The target is the citrate lyase acyl carrier protein from Sporomusaceae.

Target sequence: MVLQTTAQAGTLESSDVMITVSPLPAGSGVEMELTSVVMKQYGEQIRSLMLEMLQEAQLTDVKLLVNDRGALECTLRARLTTALRRSCDEA

Starting nanobody (VHH) sequence: QVQLVESGGGLVQPGRSLRLSCAASGYSGSILYMAWYRQAPGKQRELVASILSNGRTLYADSVKGRFTISRDNGKNTVYLQMNSLKPEDTAVYYCNVGYPGYWGQGTQVTVSS

This is the structural model for those sequences.
């Protein structure tokens, strides 16, 4: 998978998550900023899920902005999948 | 203050092995991601291998079957076993941990007759 552009999926409504993905220059590593209404309780789990999905996609130089409003795991997965797909699409 | 201490680099002949270590100290909480990157002269830095806290690994195609990444969660230490070394593996190897992300100062690996 090769990211082409910054892309976004999701909303800031209750029980949703807004995820923004951006390609970074080669060698930058993965950068992630997480904001969550359940940060204290589930922040590490959310970060782990995001990292696992990026590794499965073989992405090594990407920035994620994750603004979570209490999304279930299935919603987190769906929004990241959509954002990654949108980032791969070119005009 | 987070400190990453890399060790195990050196000069070796082709076909030999090296084992790199990187110990992270002062890191608050769980280290979710540990990785080795390398940069050869005149080239961009590239991922060599990464390992997640759950043990999942990713390898660059150029090192699959020759290099093995592992970690000791109790010591916050990541290792890179490098077998069957080739001149093309010559680079500075950097330890990377996250999150938040930190980088080591690098250790030189030179593979040369």
């Amino acid at each position: 998978m090769v990211l082409q552009t910054t892309a976004q999926a999701g909303t800031l409504e209750s029980s949703d998550v807004m995820i923004t993905v951006s390609p970074l220059p080669a060698g930058s590593g993965v950068e992630m900023e997480l904001t969550s209404v359940v940060m204290k309780q589930y922040g590490e789990q959310i970060r782990s899920l995001m990292l696992e999905m990026l590794q499965e996609a073989q992405l090594t130089d990407v920035k994620l902005l994750v603004n979570d409003r209490g999304a279930l795991e299935c919603t987190l997965r769906a929004r990241l999948t959509t954002a990654l797909r949108r980032s791969c699409d070119e005009a | 203050q987070v400190q990453l201490v890399e060790s195990g680099g050196g000069l070796v002949q082709p076909g030999r092995s090296l084992r790199l270590s990187c110990a992270a100290s002062g890191y608050s909480g769980s280290i979710l991601y540990m990785a080795w990157y390398r940069q050869a002269p005149g080239k961009q830095r590239e991922l060599v291998a990464s390992i997640l806290s759950n043990g999942r690994t990713l390898y660059a195609d150029s090192v699959k079957g020759r290099f093995t990444i592992s970690r000791d969660n109790g010591k916050n230490t990541v290792y890179l076993q490098m077998n069957s070394l080739k001149p093309e593996d010559t680079a500075v190897y950097y330890c990377n941990v996250g999150y938040p992300g930190y980088w080591g100062q690098g250790t030189q690996v030179t593979v040369s007759s």

All structures here are computed, and the effect of each mutation is inferred from a predicted interface rather than measured.

Round 1 makes L52P+R56K in the binder's CDR2 (numbering is sequential along each chain). Leu52 rests on the target's helical residues Leu51, Glu52 and Gln55, while Arg56 lies against target Gln55 and forms salt bridges with Glu52 and Glu56. The variant is predicted to bind far worse than the start. It has no reliable pose to inspect, though proline may distort the loop and lysine may not reproduce arginine's bridging geometry.

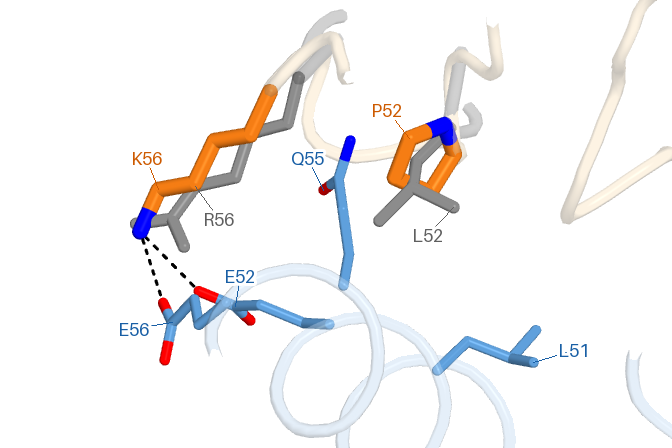
L52P+R56K, with old side chains in gray, new ones in orange, and target Leu51, Glu52, Gln55 and Glu56 in blue. Only one of the repeated predictions is pictured each time, with dashes for its possible hydrogen bonds; the text follows the consensus of the predictions, so the two can differ.

Round 2 tries L52Q+R56Q, replacing the same helix-facing leucine and arginine with neutral amides. This is expected to reduce affinity sharply. No convincing complex emerges, so the cost of losing the leucine's packing cannot be separated from that of losing the charge.

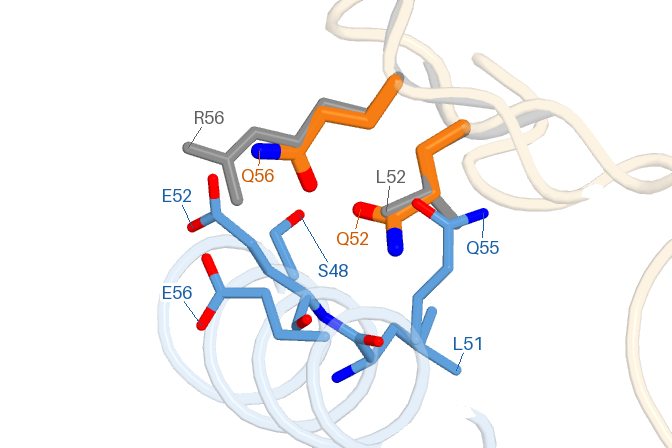
L52Q+R56Q laid onto the earlier pose, beside target Leu51, Glu52, Gln55 and Glu56.

Round 3 is R56S+L58S+Y99F. Besides the bridging arginine, it changes binder Leu58, which touches target Gln55 and Gln58, and CDR3's Tyr99, which contacts target Val30, Glu31 and Leu51 and hydrogen-bonds to the Val30 backbone. Predicted binding is about the same, and the start remains the incumbent.

Ser56 makes a backbone hydrogen bond to target Gln55, and Ser58 still touches that glutamine. Phe99 loses the hydrogen bond but keeps the packing and adds target Met32, while binder Tyr33 settles against target Leu51. The salt bridges therefore look replaceable, although gains and losses may be cancelling.

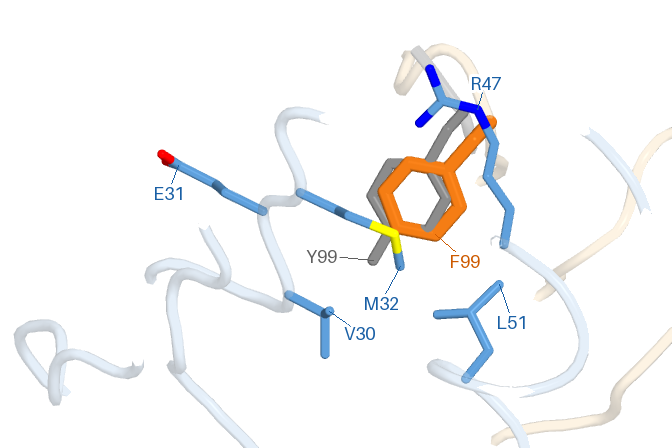
Y99F among target Val30, Glu31, Met32, Arg47 and Leu51.

In round 4, L58Y+Y99R puts a ring where the leucine meets target Gln55 and Gln58, and a charge where the tyrosine meets target Val30, Glu31 and Leu51. The pair is predicted to bind much worse, and its placement is uncertain. Crowding at binder position 58 or a charge against nonpolar side chains could each be responsible.

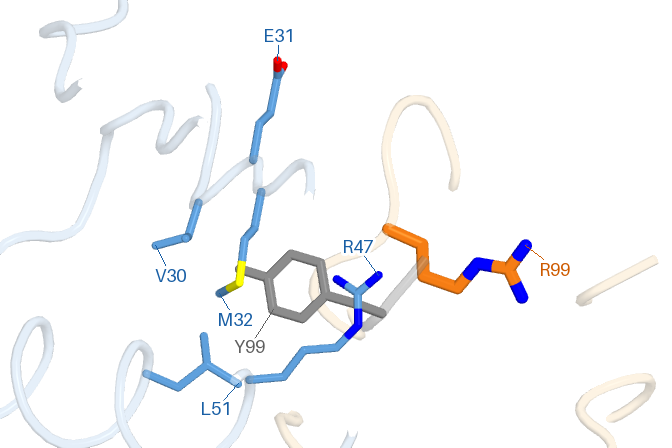
Y99R superimposed on the earlier pose, with target Val30, Glu31, Met32, Arg47 and Leu51.

Round 5, Y33E+Y99M, changes Tyr99 again, along with CDR1's Tyr33, which only grazes target Leu51. A large loss of affinity is expected. There is no dependable pose, but a carboxylate beside that leucine would plausibly give up water without finding a partner.

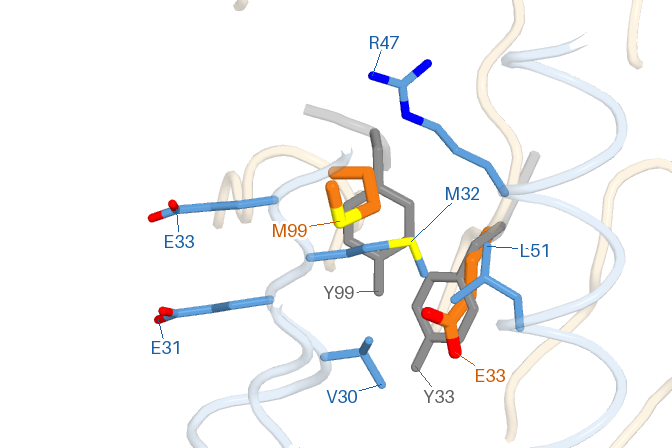
Y33E+Y99M near target Val30, Glu31, Met32 and Leu51.

Round 6 combines R56L+G98E. Arg56 still bridges target Glu52 and Glu56, whereas Gly98 in CDR3 has no consistent contact. This design is predicted to bind far better and becomes the incumbent.

Leu56 lies against target Gln55 and makes a backbone hydrogen bond to it, and Glu98 reaches target Leu51. Elsewhere, binder Ser30 gains a hydrogen bond to target Glu44, and Tyr33 closes onto target Val30 and Leu51. In exchange, binder Tyr37 and Tyr99 lose their bonds to the backbones of target Thr60 and Val30, and binder Gln44 leaves target Ala26. A side chain at position 98 may fill empty space and reseat the loops, but neither mutation is tested alone.

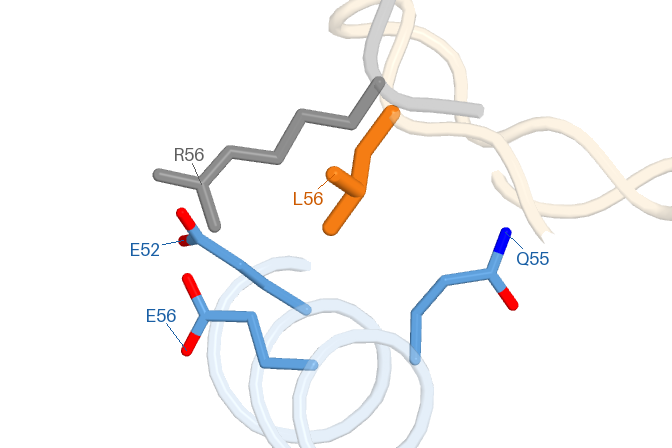
R56L beside target Glu52, Gln55 and Glu56.

Round 7 applies S30N+Y33M, altering the serine bonded to target Glu44 and the ring lying on target Val30 and Leu51. The mutations are expected to reduce affinity greatly. With no settled pose, I can only suggest that methionine covers this patch less well than a ring, or that asparagine fits poorly in the serine's place.

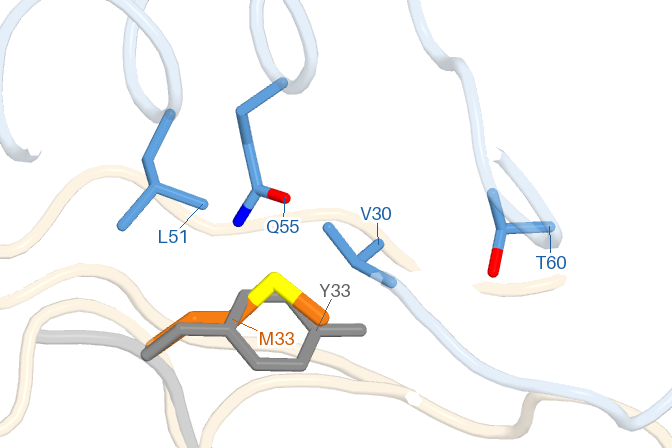
Y33M laid onto the earlier pose, with target Val30, Leu51, Gln55 and Thr60.

Round 8 tests L52F+Y99F. Binder Leu52 sits on target Leu51, Glu52 and Gln55, while Tyr99 now only brushes target Met32, Glu33 and Arg47. Binding is predicted to be far worse, with no trustworthy complex. Since Phe99 was tolerated in round 3, suspicion falls on the bulky ring at 52, though the background has changed since then.

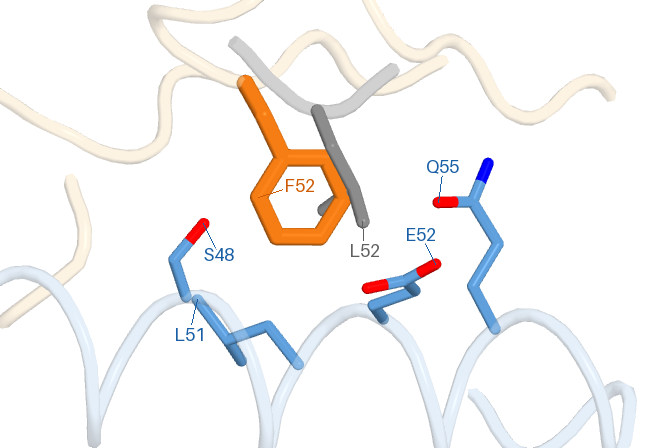
L52F against target Ser48, Leu51, Glu52 and Gln55.

Round 9 brings L32Y+L56T+Y99F. Binder Leu32 nestles among target Glu44, Arg47, Ser48 and Leu51, Leu56 holds target Gln55, and Tyr99 is peripheral. The combination is predicted to bind much worse.

Thr56 preserves the Gln55 contacts and Phe99 stays marginal. Tyr32, however, gives up target Glu44 and Arg47 and hydrogen-bonds to Glu52. Binder Ser30 also loses its bond to target Glu44, and Leu52 comes off target Leu51. The likeliest reading is that tyrosine is too large for the leucine's seat and displaces its neighbours.

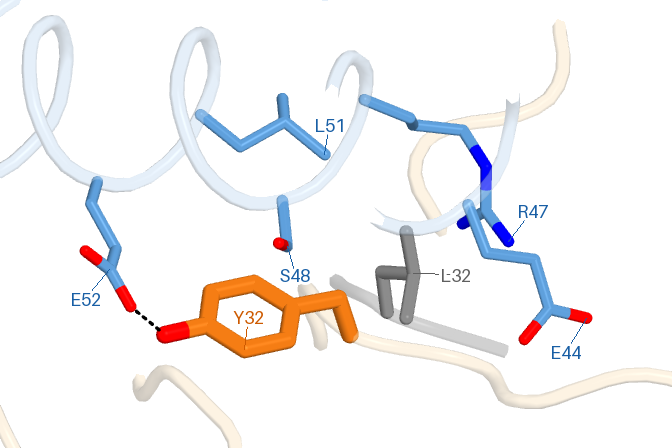
L32Y with target Glu44, Arg47, Ser48, Leu51 and Glu52.

Round 10, L32M+S53R+Y99M, changes that same helix-bound Leu32, the peripheral Tyr99, and binder Ser53, which has no regular partner. The set is expected to enhance affinity, and all three mutations are carried forward.

Binder Met32 keeps the leucine's contacts, while neither Arg53 nor Met99 engages the target steadily. The gains are nearby: Ser30 makes a backbone hydrogen bond to target Arg47, Glu98 pairs backbone to backbone with the target's Met32, and Pro100 meets target Glu31. Binder Tyr37 loses a bond to the target's Gly29 backbone. Removing the ring at 99 may let CDR3 approach the target strand, but the credit belongs to the set.

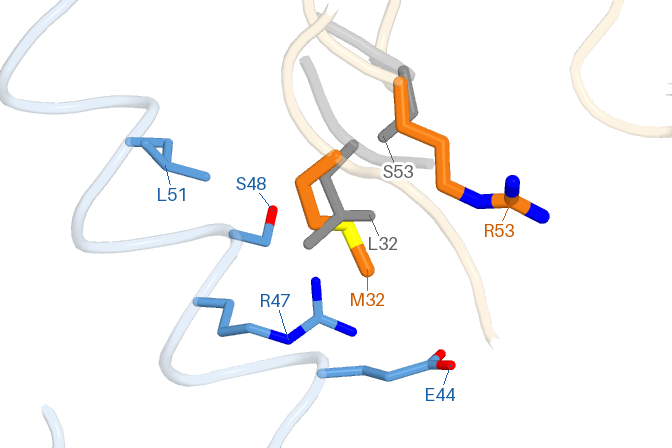
L32M+S53R with target Glu44, Arg47, Ser48 and Leu51.

Round 11 makes S30V+I51L+G101S. Binder Ser30 bonds to target Glu44 and Arg47, while Ile51 and Gly101 merely skim target Gln55 and Glu31, respectively. Predicted affinity falls steeply, and no clear binding mode remains. Losing the serine hydroxyl is one possible cause, but the other mutations could alter loop shape without touching the target much.

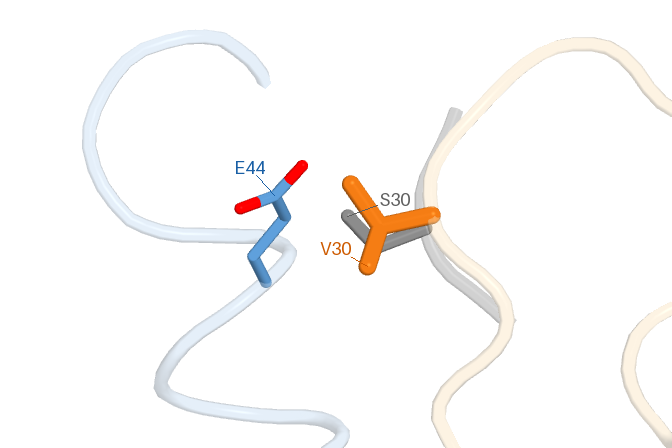
S30V next to target Glu44.

Round 12 is the single mutation S50V, at a CDR2 serine that hydrogen-bonds to target Gln55. It is predicted to bind far worse. Val50 hardly reaches the glutamine, and framework Arg45 loses its backbone pairing with target Gly27. A new salt bridge from binder Arg53 to target Glu44 does not compensate. Valine's side chain cannot hydrogen-bond, so a small polar group facing Gln55 appears important to seating the binder.

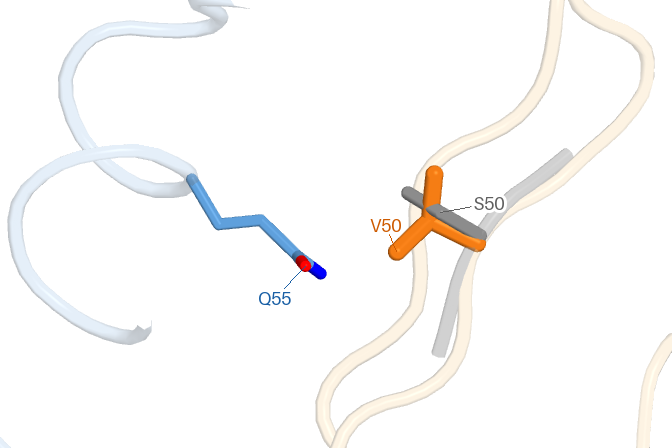
S50V facing target Gln55.

Round 13 tries L52S, shortening the leucine that lies across target Leu51, Glu52 and Gln55. The variant is predicted to bind better and takes over as incumbent.

Ser52 hydrogen-bonds to target Glu52 and still touches Gln55. Binder Asn54 adds packing and a backbone hydrogen bond to the same glutamate, and Tyr27 bonds to target Arg47. Binder Ser30 gives up a hydrogen bond to target Glu44, and Leu58 its contact with Gln55. A small hydroxyl probably lets CDR2 gather around the carboxylate, offering a donor that leucine lacks.

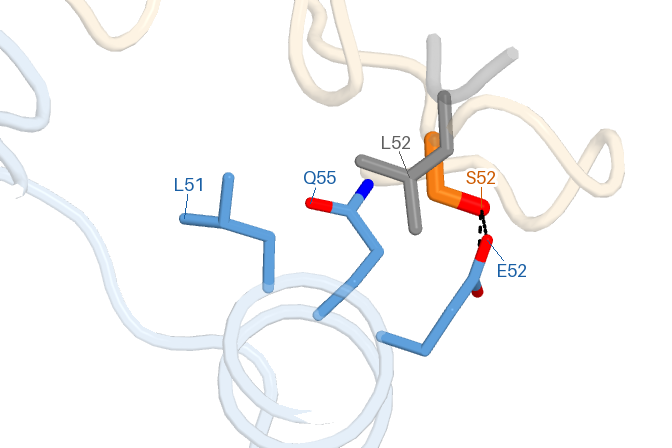
L52S beside target Leu51, Glu52 and Gln55.

Round 14 pairs L56S+L58F. Binder Leu56 now leans on target Glu56 while keeping its backbone bond to Gln55, and Leu58 touches target Gln58. The pair is expected to reduce affinity markedly, and gives no credible pose. Ser56 was tolerated in round 3, whereas both variants with a ring at 58 fare badly, which hints at crowding there without isolating it.

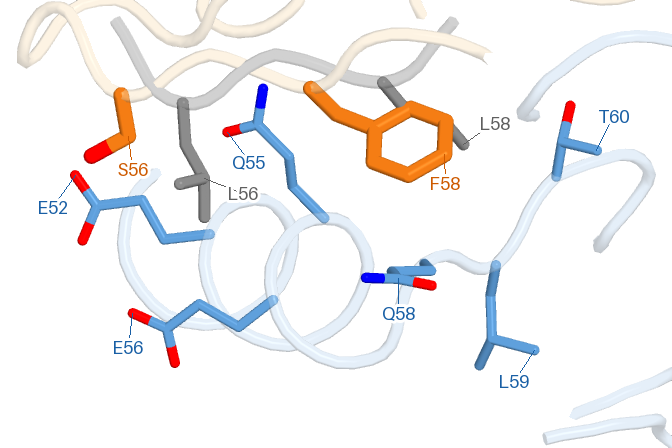
L56S+L58F near target Glu52, Gln55, Glu56 and Gln58.

Round 15 introduces S52R+E98Q. Ser52 bonds to target Glu52, and Glu98 by now forms a salt bridge with target Arg47 as well as contacting target Met32 and Leu51. Far worse binding is predicted. The complex is too uncertain to read, but arginine could crowd CDR2, and glutamine removes the charge that pairs with Arg47.

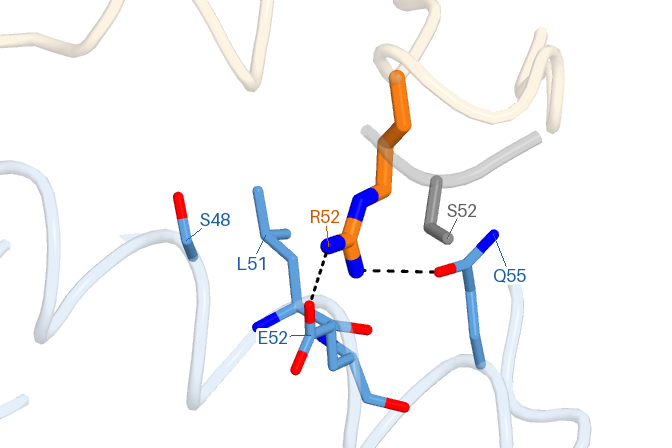
S52R with target Ser48, Leu51, Glu52 and Gln55.

In round 16, N96S shortens a CDR3 asparagine that hydrogen-bonds to the backbone of target Val30. Expected affinity is essentially unchanged, so the incumbent keeps Asn96. Ser96 only grazes target Gly29, and binder Pro100 and Trp103 lose their packing on target Glu33 and Gly29. Those contacts seem to contribute little.

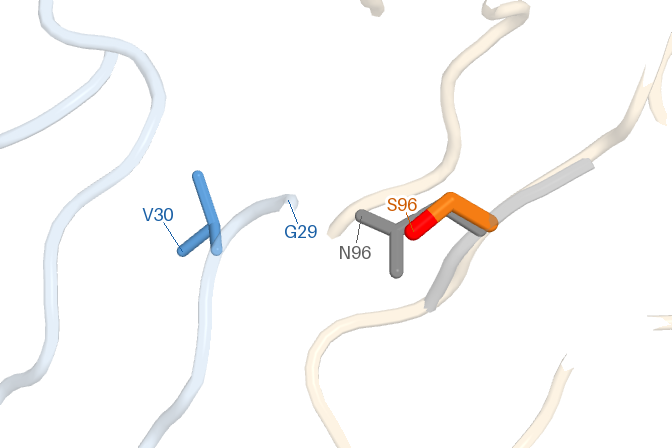
N96S by target Gly29 and Val30.

Round 17, E98D, removes one methylene from the glutamate that engages target Met32, Arg47 and Leu51. The mutation is expected to reduce affinity severely, and leaves no well-defined pose. Because the charge is retained, reach probably matters: aspartate may be too short to lie along Leu51 and meet Arg47 while its backbone pairs with the strand.

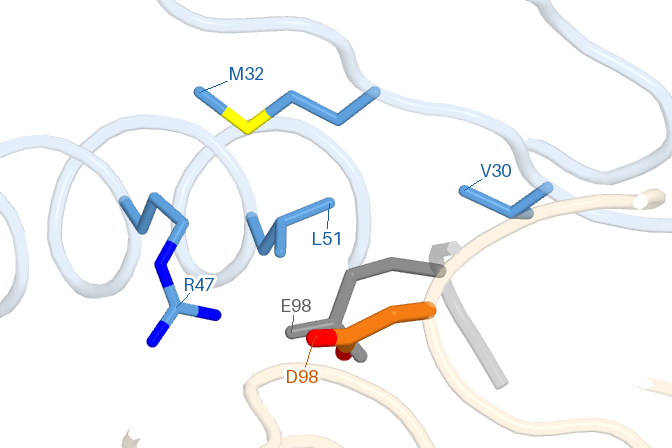
E98D overlaid on the earlier pose, with target Val30, Met32, Arg47 and Leu51.

Round 18 tests S52K at the serine contacting target Glu52 and Gln55. The variant is predicted to bind much worse and cannot be placed reliably. Although lysine complements the glutamate's charge, its length probably prevents the close approach that serine allows.

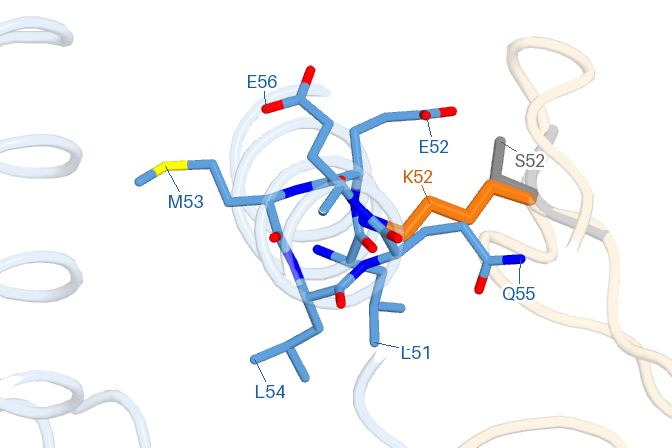
S52K laid onto the earlier pose, near target Leu51, Glu52, Gln55 and Glu56.

Round 19 makes Y33N, exchanging the ring on target Val30 and Leu51 for a small amide. Predicted binding is far worse, again without a dependable pose. Asparagine presumably cannot cover this nonpolar patch, a reading consistent with the earlier combinations carrying glutamate or methionine here.

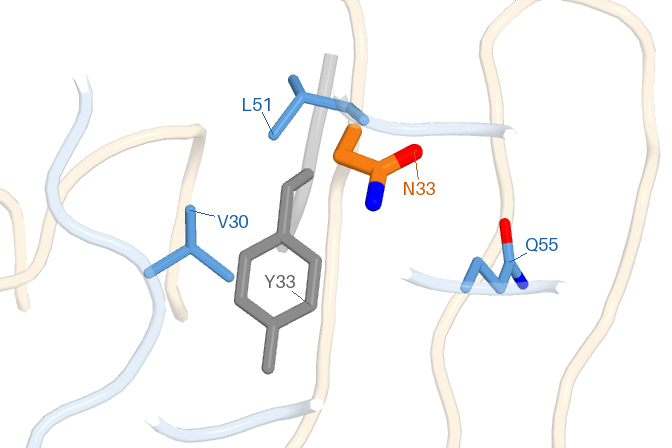
Y33N with target Val30, Leu51 and Gln55.

The best design overall is the incumbent from round 13, which carries L32M+L52S+S53R+R56L+G98E+Y99M. It is predicted to bind far better than the start, with a confidently modelled interface.

Final sequence: QVQLVESGGGLVQPGRSLRLSCAASGYSGSIMYMAWYRQAPGKQRELVASISRNGLTLYADSVKGRFTISRDNGKNTVYLQMNSLKPEDTAVYYCNVEMPGYWGQGTQVTVSS

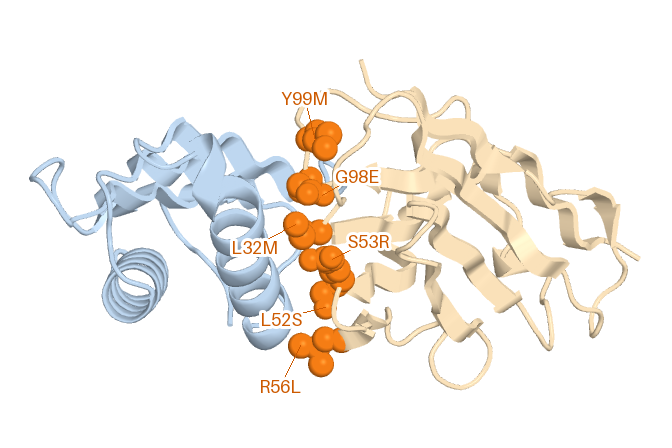
The whole final complex, with the target in pale blue, the binder in pale orange, and side chains that differ from the start as orange spheres.

The predictions favor a binder that covers the target's nonpolar Val30 and Leu51 and offers closely fitted polar partners to its Arg47, Glu52 and Gln55. Single mutations give the firmest evidence: the binder does best with the Tyr33 ring on the nonpolar patch, a full-length glutamate at 98 reaching target Arg47, and small hydroxyls at 50 and 52 for target Gln55 and Glu52. Combined mutations suggest an aliphatic residue, methionine or leucine, at binder position 32, and keeping Ser30. Framework Tyr37, Gln44, Arg45, Leu47 and Trp103 meet the target's loops around Gly27 and Thr60, but their importance is untested. Binder positions 56, 96 and 99 look more permissive, and the starting salt bridges from 56 are not required.

The predictions disfavor shortening Glu98, removing the Tyr33 ring, putting valine at 50, or placing a long cation at 52, however inviting the acidic helix looks. Less certainly, they also argue against aromatic rings at binder positions 32, 52 and 58. Along this helix, they reward side chains of fitting size more than charge complementarity alone.